Designing a minibinder against an erythroferrone-like protein

The target is the erythroferrone-like protein of Kryptolebias marmoratus.

Target sequence: ECDRPSRVSTSFSRHLLQDVSVPRRSLQELQLFSMPSDPERSLQRGQTFNSSTGRYTAPLSGFYQFTASLLISGDKVQVRVRDSVRAAICIESLCLNRRSVESVTGAAAAGGTFTILLTGTLYLQQVGEYVSVFVDNATGSSISILRDSQFSGILLGV

Starting binder: GPELPASYSYQELAEALNEHRRERGLPLLPEEMLKDPDPITLPMEEQAEAQRIARERLARAAQ

Predicted structure:
């Protein structure tokens, strides 16, 4: 058997600690996620999720699967035909078509709570690239991303 | 890196894009777009470009 490299943490699963207000006509990176439930795993080489910034830094280049489940509440959302809420998992804070996982919904019915679920595969080309979750509120009203919204990821292969 | 802003208003993105256009002699964005940008007039592709430009401004300011 070939030499085995040191184990590197290749997955994470975290949830939002507090509601996040996203002002009208703005993009917001989600921050302040839970700490890992296993303190010894958080001390292992390759601990790569920064709970304060909400950014996962790739310990290895390769294909990753990321998933986010966002609980969203709007007060009274005035719906225009073009209004939407978009969530994206973006590389290096740049939400580019070829380098992001996105999900878009039209504005929810007034006074509602809804979920945006997104999952997809991203190729992280270089060790040290990070990913994080953005919410693009393309409506005329503030929305809230509710606590316990989740963000997770796992390395699939090199 | 970690110094990048966590959020951008559409107005901030439009202003950054407009300054970039001014530096290059390109047509400027309409004034109404700078005050209350709308999804029709600042689509996701332009938002991503504005994020890239804002990121470059932060890098220059760090010198």
């Amino acid at each position: 058997e070939c030499d085995r490299p040191s184990r590197v943490s290749t997955s994470f699963s975290r949830h939002l600690l507090q509601d996040v207000s996203v002002p009208r006509r703005s993009l917001q990176e989600l921050q302040l996620f839970s700490m890992p439930s296993d303190p010894e795993r958080s001390l292992q080489r390759g601990q790569t999720f920064n709970s304060s910034t909400g950014r996962y830094t790739a310990p290895l280049s390769g294909f990753y699967q990321f998933t986010a489940s966002l609980l969203i509440s709007g007060d009274k959302v005035q719906v225009r035909v073009r209004d939407s809420v978009r969530a994206a998992i973006c590389i290096e804070s740049l939400c580019l078509n070829r380098r992001s996982v996105e999900s878009v919904t039209g504005a929810a019915a007034a006074g509602g709570t809804f979920t945006i679920l997104l999952t997809g595969t991203l190729y992280l080309q270089q060790v040290g690239e990070y990913v994080s979750v953005f919410v693009d509120n393309a409506t005329g009203s503030s929305i809230s991303i509710l606590r316990d919204s989740q963000f997770s990821g796992i390395l699939l292969g090199v | 890196g970690p110094e990048l802003p966590a959020s951008y208003s559409y107005q901030e993105l439009a202003e950054a894009l407009n300054e970039h256009r001014r530096e290059r002699g390109l047509p400027l964005l309409p004034e109404e777009m700078l005050k209350d940008p709308d999804p029709i007039t600042l689509p996701m592709e332009e938002q991503a470009e504005a994020q890239r430009i804002a990121r470059e401004r932060l890098a220059r300011a760090a010198q």

All structures and effects on binding here are computational predictions, not measurements.

Round 1. Problem: Does Q47L compromise binding relative to the starting design? Solution: No, it is predicted to match it. In the binder's third helix, Gln47 only grazes target Leu27, Arg86 and Asp136, and leucine grazes the last two. Neither seems to contribute much, and the starting design remains the template, the best design so far.

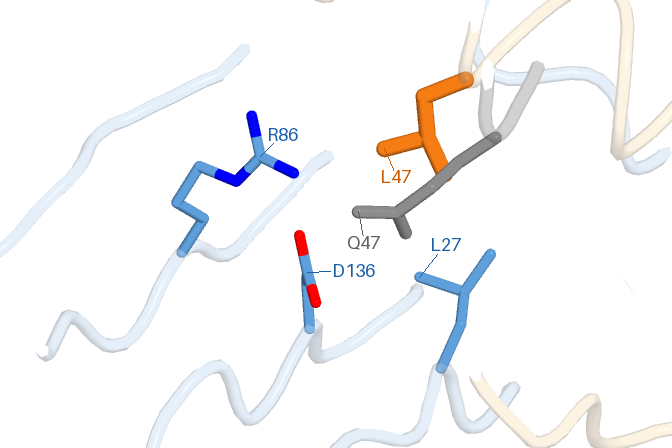
Q47L near target Leu27, Arg86 and Asp136, with the old side chain gray, the new one orange and target residues blue. Each close-up shows one of several predicted models, with close polar atoms joined by dashes; the text follows the consensus of the predictions, so the two can differ.

Round 2. Problem: How would I40M and Q47K alter engagement with the target? Solution: They strengthen predicted engagement. Binder residue 40 lies against target Arg82 either way, while Lys47 gains a salt bridge to target Asp136. That charge pairing is a plausible cause, though this round cannot separate the changes. Both enter the template.

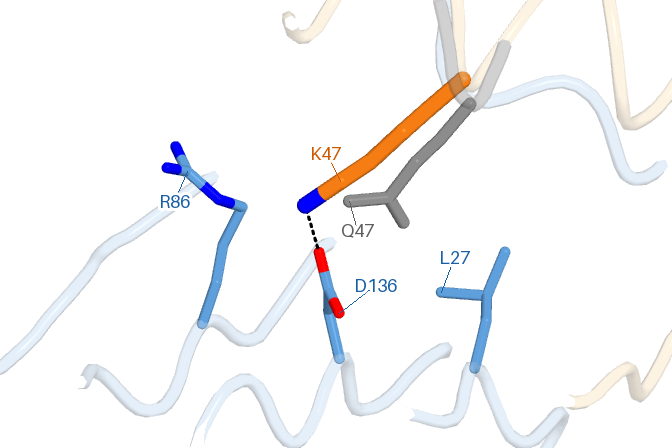
Q47K beside target Leu27, Arg86 and Asp136.

Round 3. Problem: Would D38V hurt how the binder sticks? Solution: Yes, it is predicted to hurt. The template's loop residue Asp38 forms a salt bridge with target Arg80, whereas valine finds no lasting partner. Losing the negative charge probably explains the decline, and Asp38 stays.

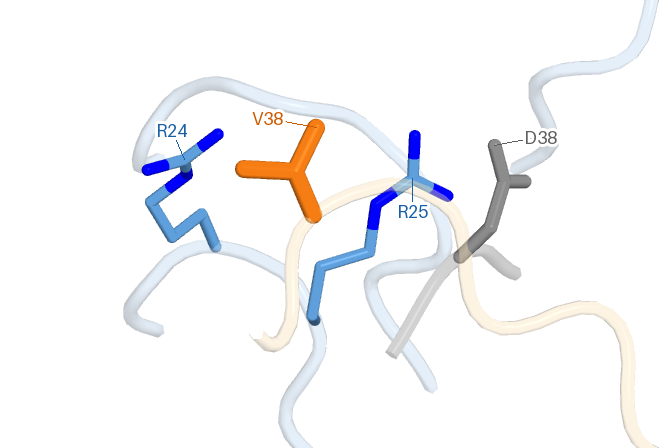
D38V with target Arg24 and Arg25, the old binder overlaid on the new pose.

Round 4. Problem: With Y8F and R52F, would the complex be more or less stable? Solution: About equally stable, as modelled. Binder residue 8 keeps its backbone hydrogen bond to target Leu27. Binder Arg52 only brushes target Leu94, and Phe52 adds just a faint contact with target Glu92. The template is unchanged.

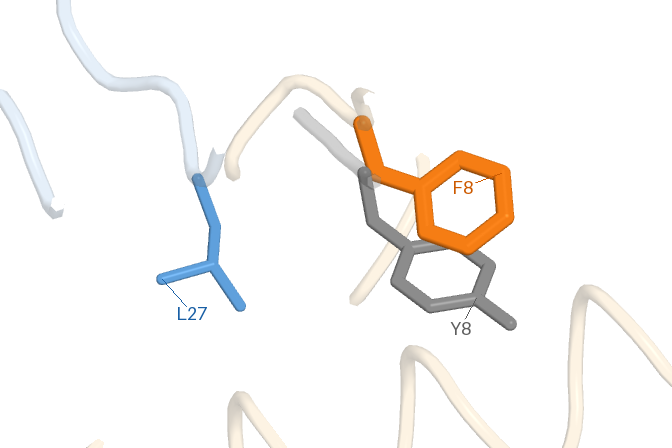
Y8F beside target Leu27.

Round 5. Problem: Would Y8F alone strengthen the binder's grip? Solution: Yes, predicted binding strengthens. This strand residue bonds to target Leu27 through its backbone with either ring, so its own contacts do not explain the gain, though binder Lys47 now also rests against target Asp136. Phe8 joins the template, and the comparison suggests that R52F cancels its benefit in round 4.

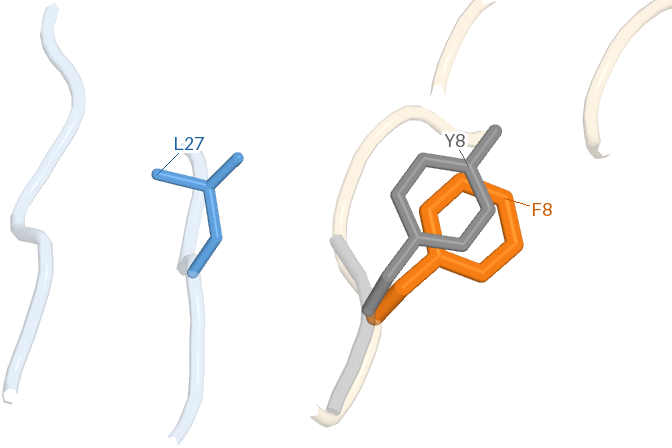
Y8F as a single change, with target Leu27.

Round 6. Problem: Does A48T compromise binding relative to the template? Solution: No, it is a predicted improvement. Ala48, in the binder's third helix, scarcely reaches target Leu94, Cys95 and Leu96. Threonine nestles against target Leu94, Cys95 and Phe134 and hydrogen-bonds to the Cys95 backbone. Its methyl and hydroxyl groups seem to suit a nonpolar patch with exposed backbone, and it is kept.

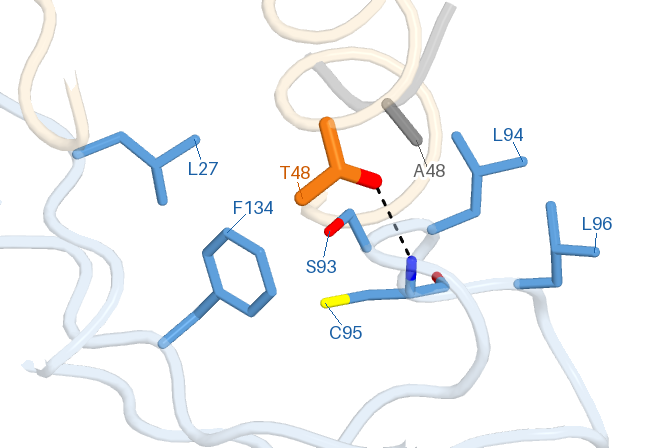
A48T among target Leu94, Cys95, Leu96 and Phe134.

Round 7. Problem: How would K47A affect engagement? Solution: It greatly weakens predicted engagement. Binder Lys47 loses its packing and salt bridge with target Asp136, and the binder shifts, leaving Ala47 against target Leu96. Binder Leu13 and Met44 also part from target Leu27 and Arg86, respectively. The lysine appears to anchor the pose, and it stays.

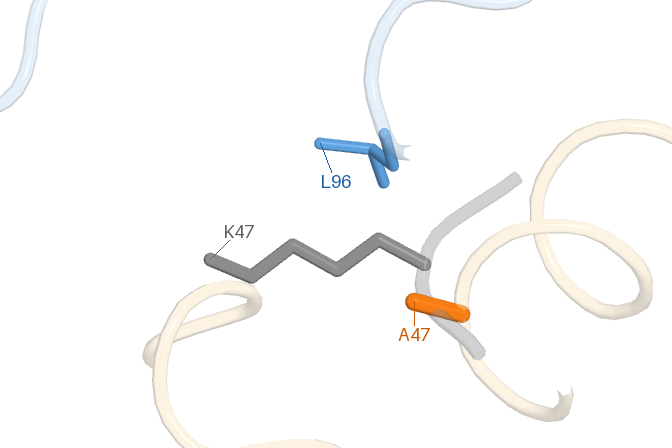
K47A with target Leu96, the old binder overlaid on the new pose.

Round 8. Problem: Would S7V, L26E and Q51Y hurt how the binder sticks? Solution: No, they are expected to help. Binder Val7 replaces a hydrogen bond to target Gln28 with packing, and binder residue 26 makes no stable contact in either form. Where binder Gln51 meets only target Leu27, Tyr51 also covers target Glu29, Ser93 and Phe134 and hydrogen-bonds to Glu29. The broad ring may drive the gain, but it is not tested alone. All three changes carry forward.

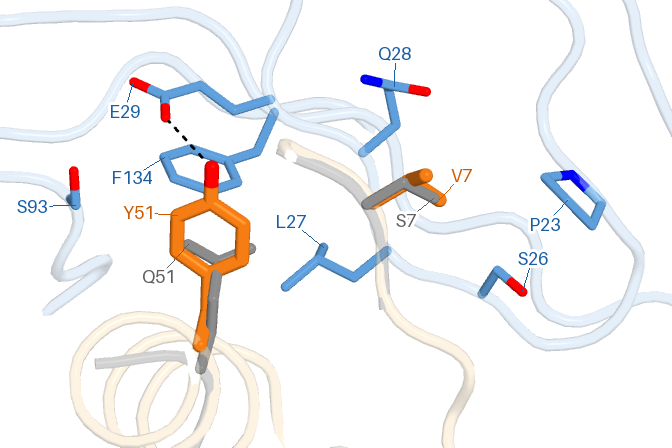
Q51Y and S7V with target Leu27, Gln28, Glu29, Ser93 and Phe134.

Round 9. Problem: If T48E, E49W and Y51N go in, is the complex more or less stable? Solution: Much less stable, by prediction. Binder Glu48 gains a salt bridge to target Arg86 but lacks threonine's hydrogen bond to target Cys95. Binder Asn51 bonds to the target's Ser93 backbone instead of Glu29, and both positions lose target Phe134. These losses apparently outweigh binder Trp49's new packing against target Leu94, though no single change can be blamed. The template stands.

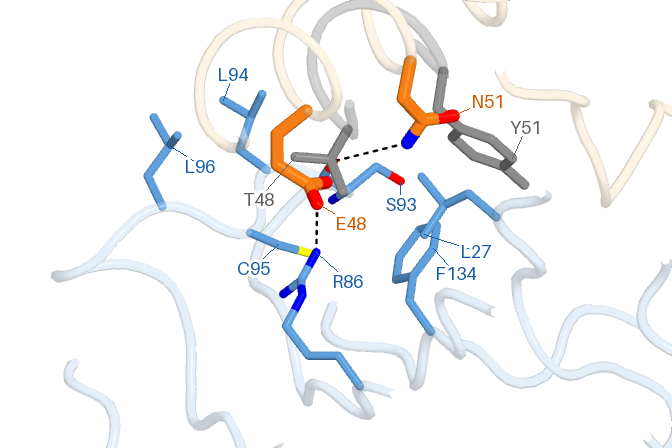
T48E and Y51N with target Arg86, Ser93, Cys95 and Phe134.

Round 10. Problem: Would L13Y tighten the grip? Solution: No, the modelled grip weakens sharply. Leu13, in the binder's first helix, sits against target Leu27, while tyrosine holds no steady contact. The larger ring probably fits this space poorly, so Leu13 stays.

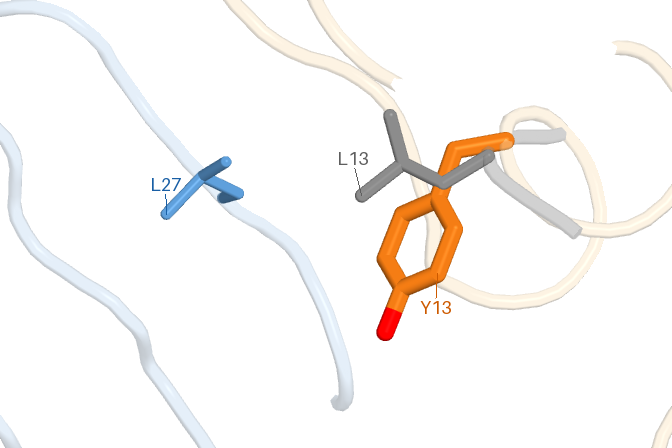
L13Y near target Leu27.

Round 11. Problem: Do F8L, L13N and E45K compromise binding? Solution: Yes, predicted binding suffers badly. Binder Leu8 retains the backbone bond to target Leu27, and binder Lys45 keeps contact with target Leu96 while adding a backbone bond to Cys95. The binder's polar Asn13, however, hardly reaches Leu27. That echoes round 10, although the other changes may also cost something. None is kept.

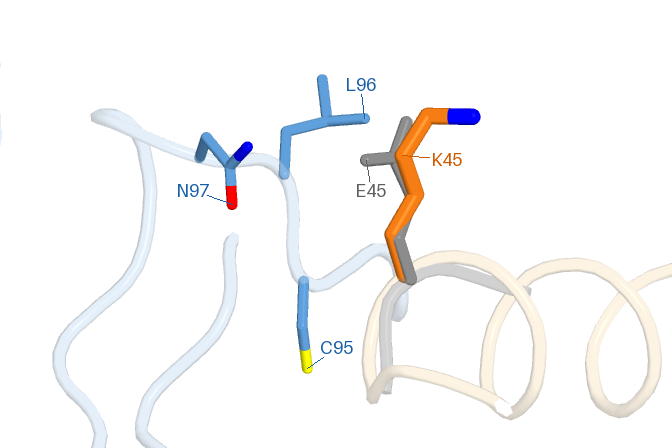
E45K beside target Cys95, Leu96 and Asn97.

Round 12. Problem: What would A6S and P37I do to engagement? Solution: They leave computed engagement about unchanged. Binder Ser6 adds hydrogen bonds to target Gln28 and Gln31, while binder residue 37 has no regular partner before or after. Binder Pro39 and Met40 lose their contacts with target Ala138 and Arg82, perhaps offsetting the new bonds. The template stays as it is.

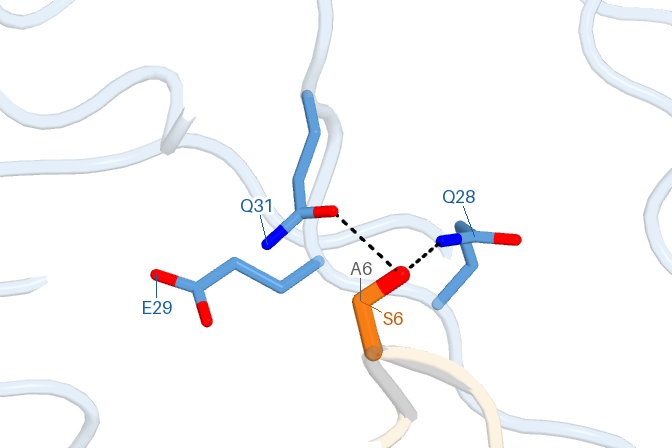
A6S with target Gln28, Glu29 and Gln31.

Round 13. Problem: Would F8Y and Y10K hurt how the binder sticks? Solution: Yes, they are predicted to hurt severely. In the template, binder Tyr10 pairs its backbone with target Arg25, lies against Arg25, Ser26, Asp136 and Ala138, and hydrogen-bonds to Asp136. The variant cannot be placed reliably, so its contacts are unknown. Losing that ring is a likely cause, but F8Y also undoes an earlier gain. Both are dropped.

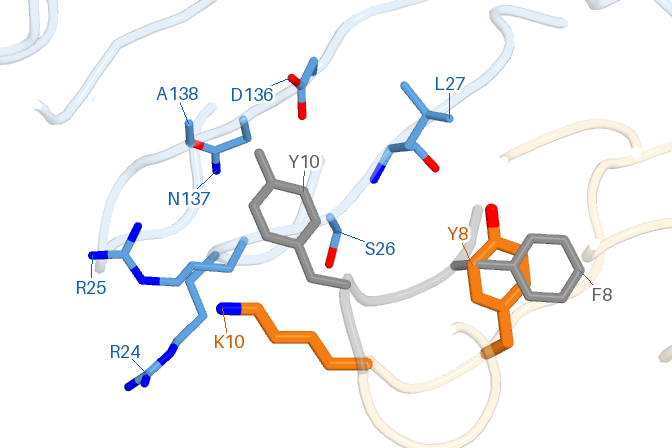
Y10K and F8Y overlaid on the earlier design's pose, with target Arg25, Ser26, Leu27, Asp136 and Ala138.

Round 14. Problem: With A6S, E15I and P39K, would the complex be more or less stable? Solution: More stable, as modelled. Binder Ser6 adds a hydrogen bond to target Gln28, binder residue 15 still has no lasting contact, and Lys39 gives up proline's contact with target Ala138. Nearby, binder Pro37 now meets target Arg25, and Asp38 forms salt bridges with target Arg24 and Arg25. Since A6S brings no net gain in round 12, a better-seated loop may matter here, but no change is isolated. All three enter the template.

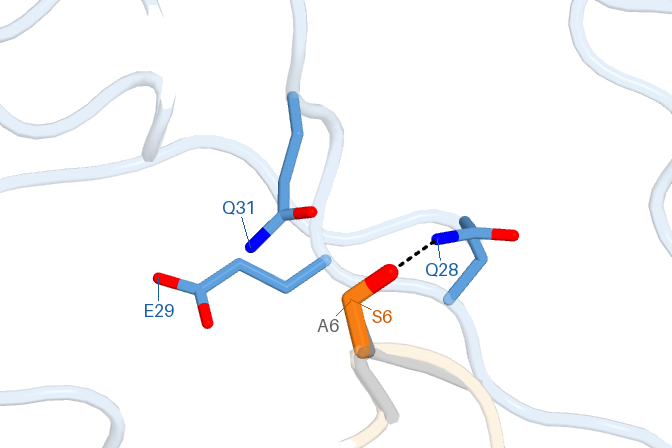
A6S beside target Gln28, Glu29 and Gln31.

Round 15. Problem: Would M44F, K47A and T48A strengthen the grip? Solution: No, they weaken the predicted grip. Binder Phe44 trades methionine's contact with target Glu102 for Ala87, Ala88 and Phe134. The two alanines, however, forfeit the salt bridge to target Asp136 and the hydrogen bond to target Cys95. The extra packing seemingly cannot replace those bonds, and the template stands.

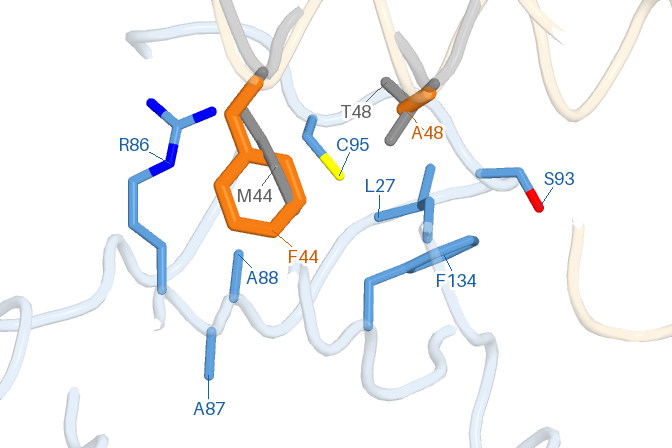
M44F and T48A with target Leu27, Arg86, Ala88, Cys95 and Phe134.

Round 16. Problem: Does R55K compromise binding relative to the template? Solution: No, predicted binding is about the same. The binder's Arg55 lies close to the target's own Arg55, and lysine keeps a positive charge there, so any repulsion presumably persists. The change is not adopted.

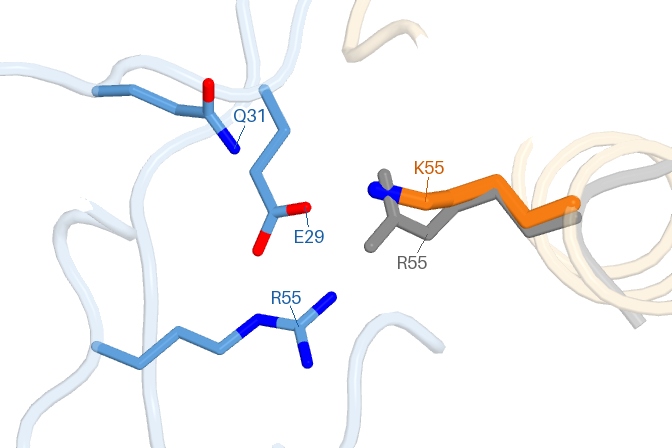
Binder change R55K near target Glu29, Gln31 and Arg55.

The best design overall comes from round 14 and carries A6S, S7V, Y8F, E15I, L26E, P39K, I40M, Q47K, A48T and Q51Y. It is predicted to bind far better than the start, with a confidently modelled interface.

Final binder: GPELPSVFSYQELAIALNEHRRERGEPLLPEEMLKDPDKMTLPMEEKTEAYRIARERLARAAQ

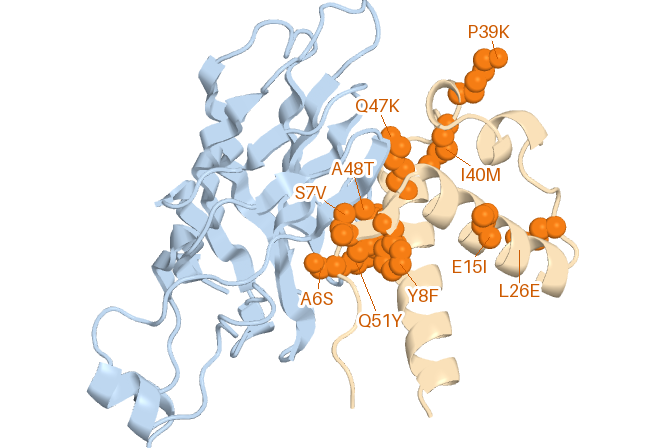
The whole final complex, with the target pale blue, the binder pale orange and side chains that differ from the start as orange spheres.

The predictions favor a binder whose residues 6, 8 and 10 pair by backbone hydrogen bonds with the target strand from Arg25 to Glu29. Phenylalanine is preferred to tyrosine at binder position 8, Tyr10 spreads across to target Asp136 and Ala138, and Leu13 offers target Leu27 an aliphatic partner. An acidic residue at binder position 38 suits the nearby target arginines.

In the binder's third helix, the favored designs have the broadly packed Met44, a positive Lys47 for target Asp136, a compact Thr48 that bonds to the target's Cys95 backbone, and an aromatic Tyr51 reaching target Glu29 and Phe134. The predictions argue against alanine at binder position 47, valine at 38 and tyrosine at 13. Less directly, since those changes come in groups, they also argue against giving up Tyr10 or Tyr51, or trading Thr48's fit for new contacts elsewhere.